Substitutions in a nanobody against a DUF1871 protein

The target is a DUF1871 domain-containing protein from Bacillaceae.

Target sequence: MNPIAKTNLQLADILMGWDPFRIGAGQYDTEMADIIQAVHETDNLETLVRKIRAIFELSFEELLPREEIEPIASALLAVKENSSCDLPFQR

Starting nanobody, numbered sequentially along the chain: QVQLVESGGGLVQPGGSLRLSCAASGFSLSDYQTYWVRQAPGKGPEWLSHMSPSGTKIKYTDSVKGRFTISRDNAKNTLYLQMNSLKPDDTAVYYCVALRLGYGPLEYWGQGTQVTVSS

Predicted starting complex, target first:
Amino acid sequence: MNPIAKTNLQLADILMGWDPFRIGAGQYDTEMADIIQAVHETDNLETLVRKIRAIFELSFEELLPREEIEPIASALLAVKENSSCDLPFQR
Amino acid sequence: QVQLVESGGGLVQPGGSLRLSCAASGFSLSDYQTYWVRQAPGKGPEWLSHMSPSGTKIKYTDSVKGRFTISRDNAKNTLYLQMNSLKPDDTAVYYCVALRLGYGPLEYWGQGTQVTVSS
């Protein structure tokens, strides 16, 4: 399995445990795919928080509080950083 | 003051149908995430269905998908759950829930309505 695919599985494992809108953990397939893409688009925590907030706003028509997003966004970036030596480009 | 009132529960045979209603007062359902949740004896709550504030985004848990339908009448400020092909495992107290996260957690529950599916 290539490093990016392994990273994406680890990101998905984290997101599968997160249920901010109480629809059931694992019921966020569309949002999860978009969040994983967003994790690969930036190394900046504030930028990732803003991207995640927009993803959920599109799906749930409500802004999640930043305090709900920041811990998960930090964890996602930490996973990527532990695998980052194989990434072709970072911002 | 905020209130959610469920109705339409009852005793029904397997394979039967029921429609639950949830009348809201003190707020507009179209401003909230809305849910149907059930709790069977000795089990934790199961969040069955969700509707976004606009009513355009709807999700169901796998156990009820294809059998239950959430809908809303904005003029009556009422949420509905149409339950078809009922099974004994659907026996539970059914709750309507309204949730809003963006201004601090606002979470309102109805009193619940009993649904019993038994021969």
């Amino acid at each position: 399995m290539n490093p990016i695919a392994k990273t994406n599985l680890q990101l998905a494992d984290i997101l599968m445990g997160w249920d901010p809108f109480r629809i059931g953990a694992g019921q966020y397939d569309t949002e999860m795919a978009d969040i994983i893409q967003a994790v690969h688009e930036t190394d900046n925590l504030e930028t990732l928080v803003r991207k995640i907030r927009a993803i959920f706003e599109l799906s749930f028509e409500e802004l999640l509080p930043r305090e709900e997003i920041e811990p998960i966004a930090s964890a996602l970036l930490a996973v990527k950083e532990n695998s980052s030596c194989d990434l072709p480009f970072q911002r | 003051q905020v209130q959610l009132v469920e109705s339409g529960g009852g005793l029904v045979q397997p394979g039967g149908s029921l429609r639950l209603s949830c009348a809201a007062s003190g707020f507009s359902l179209s401003d909230y995430q809305t849910y149907w949740v059930r709790q069977a004896p000795g089990k934790g709550p199961e969040w069955l269905s969700h509707m976004s504030p606009s009513g355009t985004k709807i999700k169901y848990t796998d156990s009820v998908k294809g059998r239950f339908t959430i809908s809303r009448d904005n003029a009556k400020n009422t949420l509905y759950l149409q339950m078809n092909s009922l099974k004994p495992d659907d026996t539970a107290v059914y709750y309507c829930v309204a949730l809003r996260l963006g201004y601090g957690p606002l979470e309102y529950w109805g009193q619940g309505t009993q649904v019993t599916v038994s021969s």

All structures and outcomes here are computed predictions, untested by experiment.

What does Leu101Phe do in CDR3 of the starting nanobody? It is predicted to improve binding. Leucine lies against the target's Phe21 and Leu64, while phenylalanine touches Phe21 and Arg22 and keeps the backbone hydrogen bond to target Glu62. The broad ring may suit this surface better, although binder Lys57 loses touch with target Ser59. This mutant becomes the reference, the design that is carried forward for comparison.

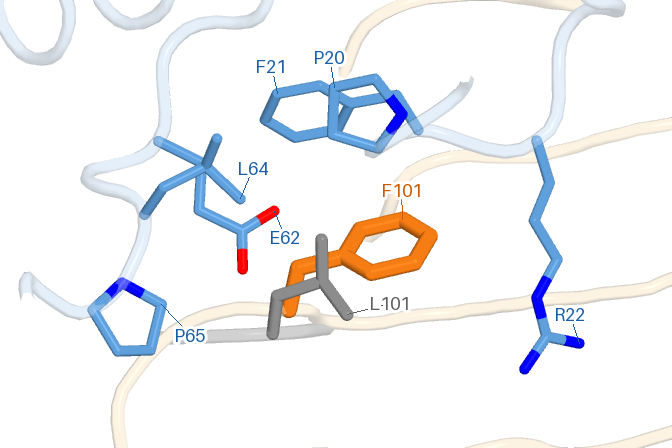
Leu101Phe near target Phe21, Arg22, Glu62 and Leu64, with the old side chain gray, the new one orange and target residues blue. These views use one predicted model apiece and draw its polar contacts as dashes; some don't hold up in repeat predictions, and the text doesn't count them.

How does Lys59Asp in CDR2 fare? Predicted binding is improved, and the substitution is kept. Aspartate retains the contact with target Ile23 but gives up lysine's salt bridge to Glu31 and hydrogen bond to the Gln27 backbone. Meanwhile, binder Lys57 settles against target Ser59 and Phe60, and binder Phe101 against Glu62. These adjustments may outweigh the lost bonds.

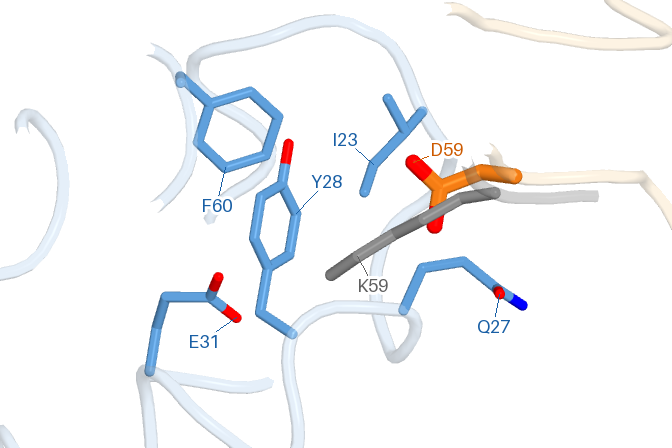
Lys59Asp beside target Ile23, Gln27 and Glu31.

What follows from His50Thr, also in CDR2? It is predicted to be highly deleterious. The histidine ring rests against the target's Ile23 and Phe60, and with threonine no reliable complex emerges. The shorter side chain probably cannot fill the space between these hydrophobic residues.

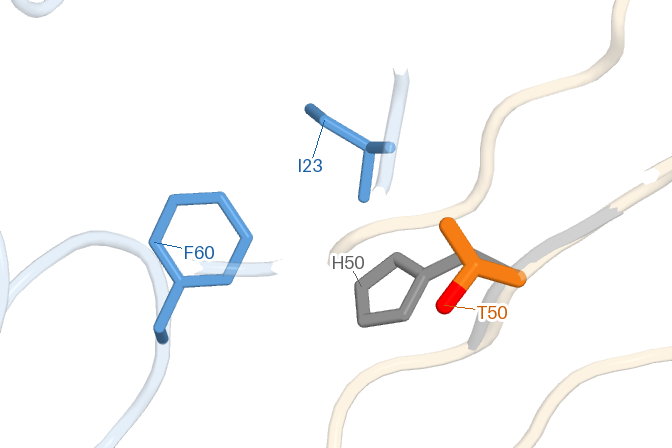
His50Thr overlaid on the reference complex, near target Ile23 and Phe60.

Does Lys57Arg make a difference in CDR2? It is predicted to be beneficial, giving a new reference. Lysine lies along target Ser59 and Phe60. Arginine keeps the Phe60 contact and adds a salt bridge to Glu31 and a hydrogen bond to the Gln27 backbone, the partners that binder Lys59 once held. Its long reach and forked, charged tip likely let it serve both.

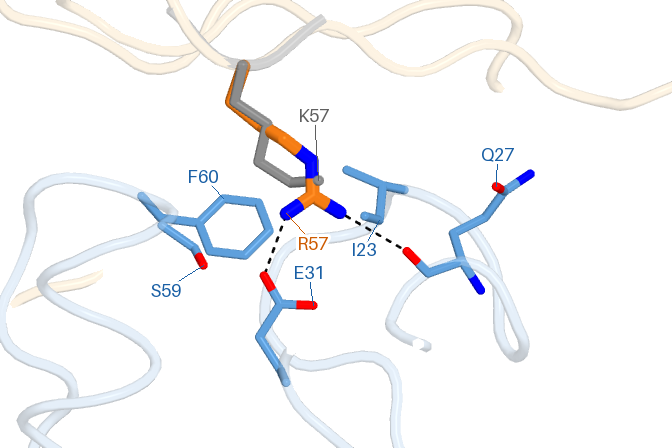
Lys57Arg among target Gln27, Glu31, Ser59 and Phe60.

What is the effect of Tyr35Glu at the end of CDR1? Predicted binding is sharply reduced. Tyrosine donates a hydrogen bond to the target's Phe21 backbone and leans on Arg22, a role that a shorter, charged glutamate is unlikely to fill. The nanobody docks differently, with Glu35 forming a salt bridge to target Arg50, which apparently does not compensate.

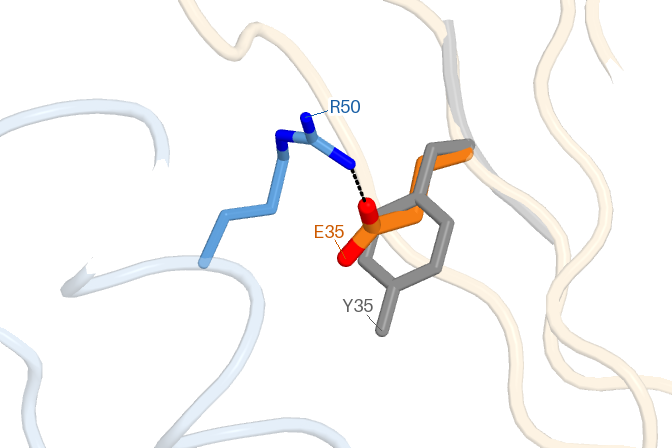
Tyr35Glu near target Arg50, with the reference nanobody overlaid.

How does Gln33Pro + Asp59Gly, spanning CDR1 and CDR2, compare with the reference? The pair is predicted to impair binding severely, and no dependable docking is found. Gln33 normally touches target Phe21 and hydrogen bonds to Glu62 and the Phe60 backbone, while Asp59 touches Ile23. Proline cannot make those bonds and glycine has no side chain, so either could be responsible.

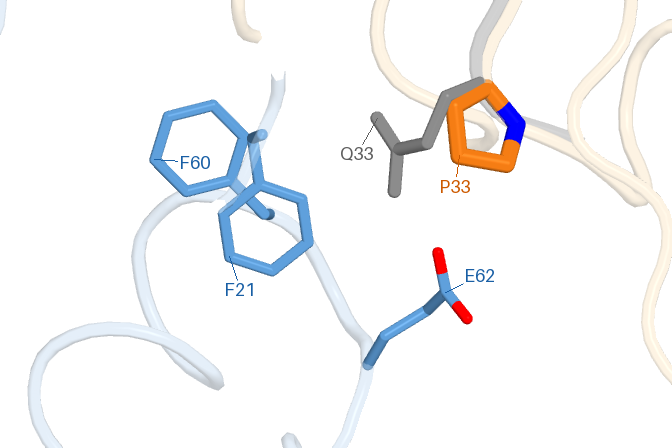
Gln33Pro overlaid on the reference complex, near target Phe21, Phe60 and Glu62.

What about Arg57Ser + Leu99Ile, in CDR2 and CDR3? Predicted binding is reduced. Serine only grazes target Ser59, losing arginine's links to Gln27, Glu31 and Phe60, whereas isoleucine contacts target Arg22 just as leucine does. The loss of arginine is the likelier cause, though neither substitution is tested alone.

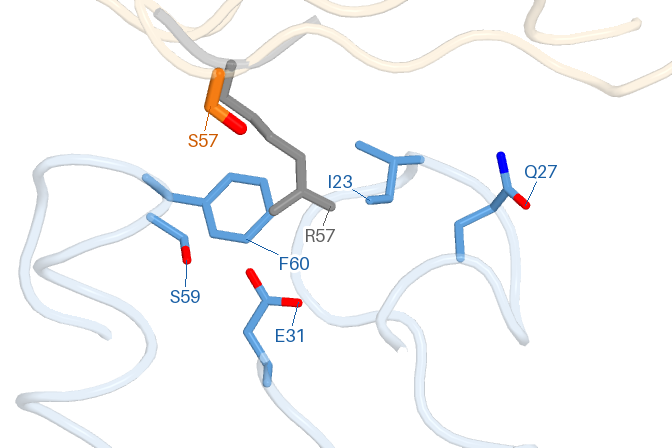
Arg57Ser near target Gln27, Glu31, Ser59 and Phe60.

What happens with Tyr103Gln in CDR3? It is predicted to be neutral, and the reference stays. Tyrosine rests on target Pro65 and hydrogen bonds to the Arg66 backbone, while glutamine makes no lasting contact. A visible interaction can evidently contribute little overall.

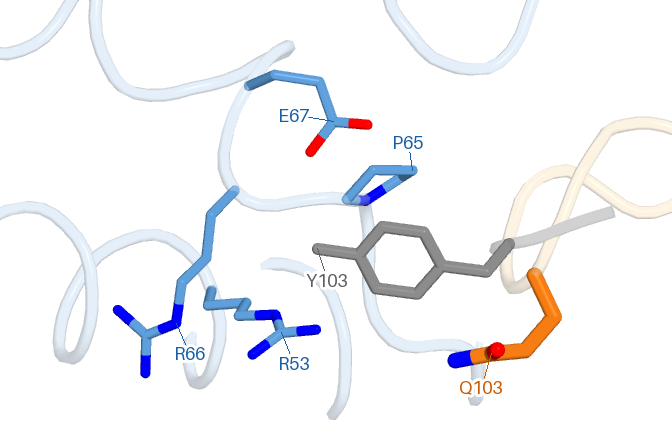
Tyr103Gln beside target Pro65 and Arg66.

Where does Tyr35Gly + Phe101Val, in CDR1 and CDR3, leave the design? It is predicted to be very damaging. Glycine loses tyrosine's hold on target Phe21 and Arg22. Valine keeps the Phe21 contact and the backbone bond to Glu62, but trades Arg22 for Leu64. New contacts from binder Trp47 to target Arg22 and Ile23, and from binder Arg57 to target Ser59, do not rescue it. Removing both rings probably leaves the interface underfilled, but their shares cannot be separated.

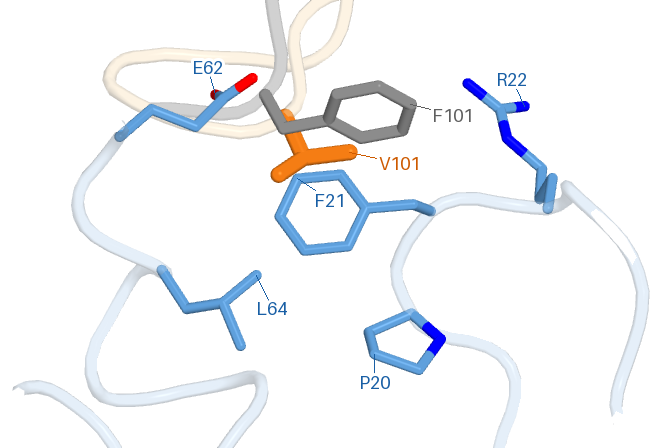
Phe101Val near target Phe21, Arg22, Glu62 and Leu64.

How does Arg57Asp in CDR2 turn out? Predicted binding is greatly reduced, with no trustworthy placement of the nanobody. Aspartate is too short to replace arginine against target Gln27 and Phe60, and it puts negative charge where the partner is Glu31. Together with the lysine and serine versions, this suggests that the position favors length and positive charge.

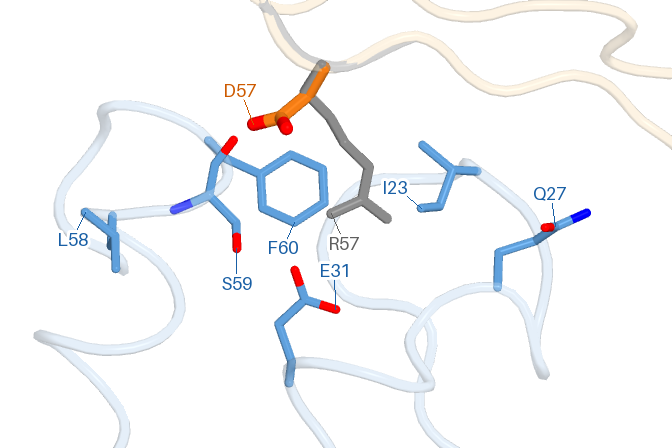
Arg57Asp overlaid on the reference complex, near target Gln27, Glu31 and Phe60.

What does Tyr103Leu do in CDR3? Predicted binding is essentially unchanged, so tyrosine is retained. Leucine is hydrophobic enough to pack on a proline, yet it keeps neither the contact with target Pro65 nor the bond to Arg66. As with glutamine, their loss seems to cost little.

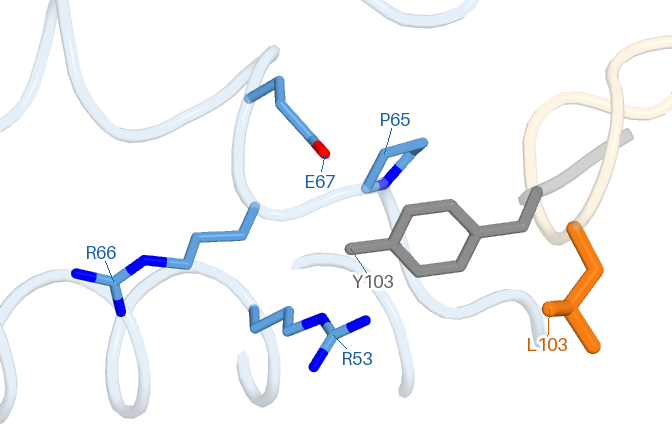
Tyr103Leu beside target Pro65 and Arg66.

What is the result of Pro53Asn in CDR2? It is predicted to impair binding strongly. Proline sits against target Glu61, whereas asparagine only brushes Phe60, Glu61 and Glu62. Binder Gly102 also loses its backbone bond to Glu62, although Phe101 gains a contact with target Pro65. Proline's rigidity may hold CDR2 in a shape that seats the rest of the interface.

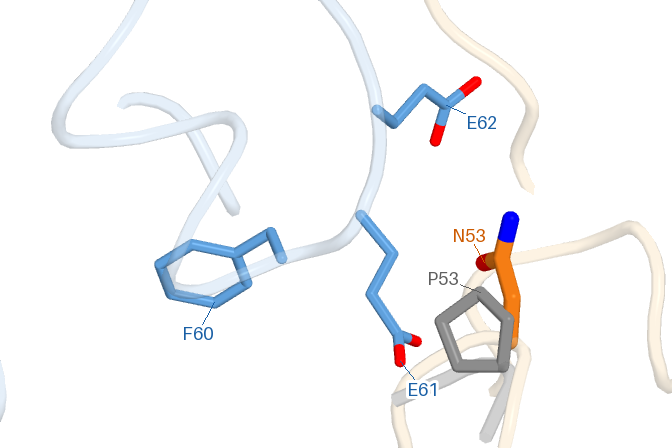
Pro53Asn near target Phe60, Glu61 and Glu62.

How does Gln33Ile + Ser54Arg, in CDR1 and CDR2, perform? The combination is predicted to be strongly deleterious and yields no convincing complex. Isoleucine cannot reproduce glutamine's hydrogen bonds to target Phe60 and Glu62. Ser54 bonds to target Glu61 through both backbone and side chain, and arginine, despite its complementary charge, may be too large there. Either change, or both, could explain the result.

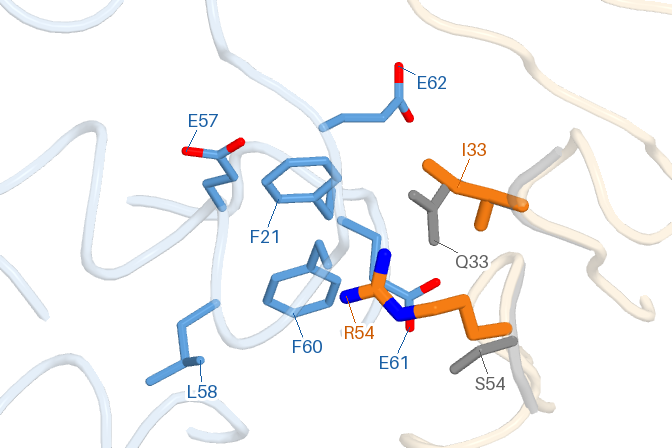
Gln33Ile + Ser54Arg overlaid on the reference complex, near target Phe21, Phe60, Glu61 and Glu62.

What comes of Tyr103Asp in CDR3? It is predicted to be tolerated, with no clear gain, and is not kept. Aspartate also drops the contacts with target Pro65 and Arg66 and finds no stable partner. Polar, hydrophobic and acidic replacements all behave alike, suggesting that this position is peripheral.

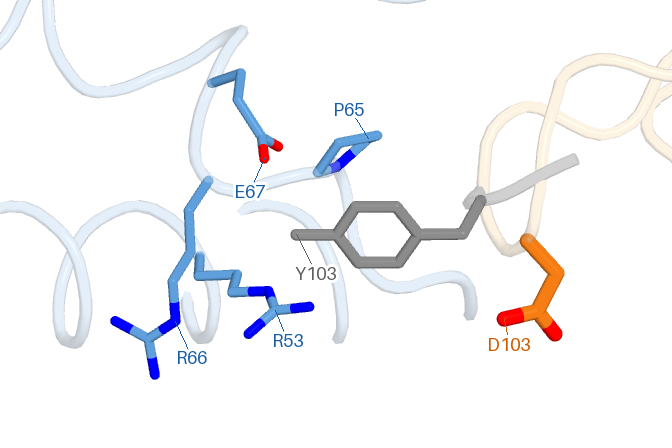
Tyr103Asp beside target Pro65 and Arg66.

What does Asp59Phe mean for the CDR2 interface? Predicted binding is much reduced. Aspartate touches target Ile23, a plausible partner for a hydrophobic ring, but the mutant has no reliable docked position. Since flexible lysine and small aspartate both fit, the rigid bulk of phenylalanine may be the problem.

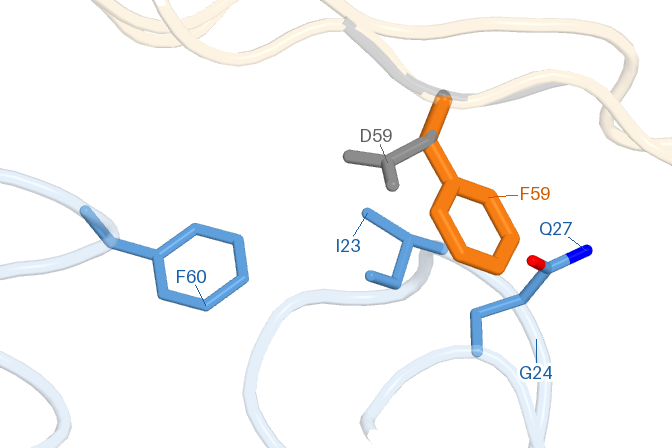
Asp59Phe overlaid on the reference complex, near target Ile23, Gln27 and Phe60.

How does Gly102Lys in CDR3 affect the design? It is predicted to be highly damaging. Glycine hydrogen bonds through its backbone to target Glu62. Rather than pairing with that acid, lysine ends up skimming target Gly26 and Asp29 in a different docking arrangement. The original fit may need glycine's small size or backbone flexibility.

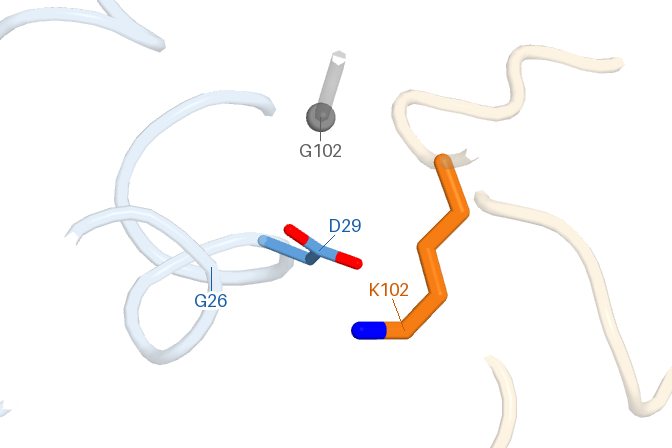
Gly102Lys near target Gly26 and Asp29, with the reference nanobody overlaid.

What is the outcome of Gly104Asp + Pro105Lys in CDR3? The pair is predicted to be advantageous and becomes the reference. Neither original residue has a persistent target contact. Lys105 now forms a salt bridge with target Glu68, while Asp104 sits near the like-charged Glu62. The bridge may outweigh that repulsion, or the loop may take a better shape, but neither substitution can be credited alone.

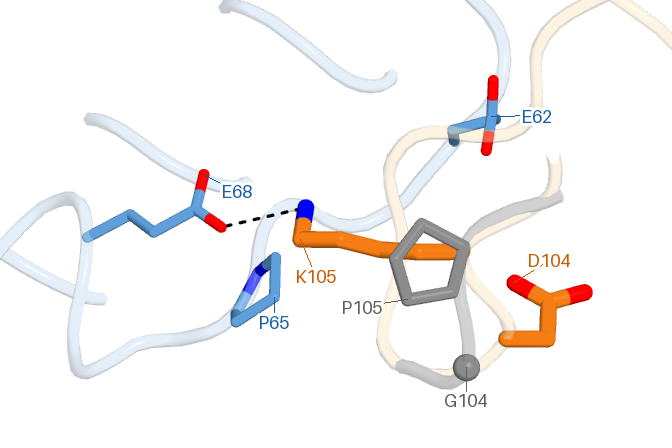
Gly104Asp + Pro105Lys near target Glu62, Pro65 and Glu68.

The best design overall carries Lys57Arg + Lys59Asp + Leu101Phe + Gly104Asp + Pro105Lys. Its predicted binding is greatly improved over the start, and its interface is modelled with confidence.

Final sequence: QVQLVESGGGLVQPGGSLRLSCAASGFSLSDYQTYWVRQAPGKGPEWLSHMSPSGTRIDYTDSVKGRFTISRDNAKNTLYLQMNSLKPDDTAVYYCVALRFGYDKLEYWGQGTQVTVSS

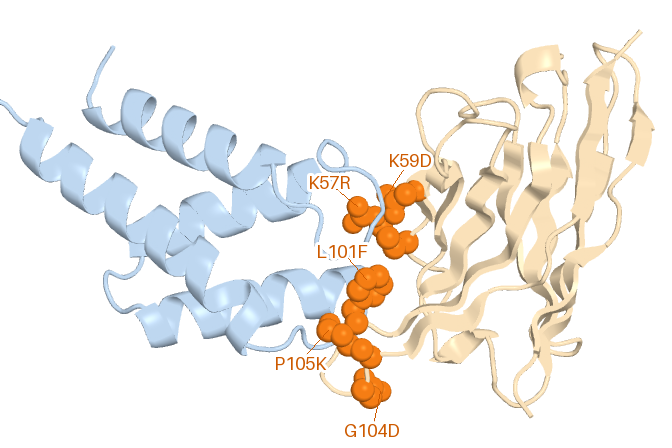
The final complex, with the target pale blue, the nanobody pale orange and the side chains that differ from the start as orange spheres.

The predictions favor a binder that covers two target loops, Pro20 to Ile23 and the stretch from Phe60 to Glu62. Rings suit the first: binder Tyr35 and Phe101 meet Phe21 and Arg22, and His50 bridges Ile23 and Phe60. Binder Trp47, Leu99 and Glu107 also surround Arg22. The acidic second loop takes hydrogen bonds, with binder Ser52, Ser54 and Thr56 gathered around Glu61 beside a rigid Pro53, and Gln33 and the backbone of Phe101 and Gly102 engaging Glu62.

Long, positive side chains appear to suit the flanking glutamates, with binder Arg57 reaching Glu31 and Lys105 reaching Glu68, although the latter is tested only alongside Asp104. Binder position 59 does best with aspartate among the residues tried, and position 103 accepts varied chemistry. The predictions argue against replacing the rings at binder positions 35 and 50, an acid at 57, a bulky ring at 59, and giving up Pro53 or Gly102. Gln33 is also best left in place, though it is changed only in pairs.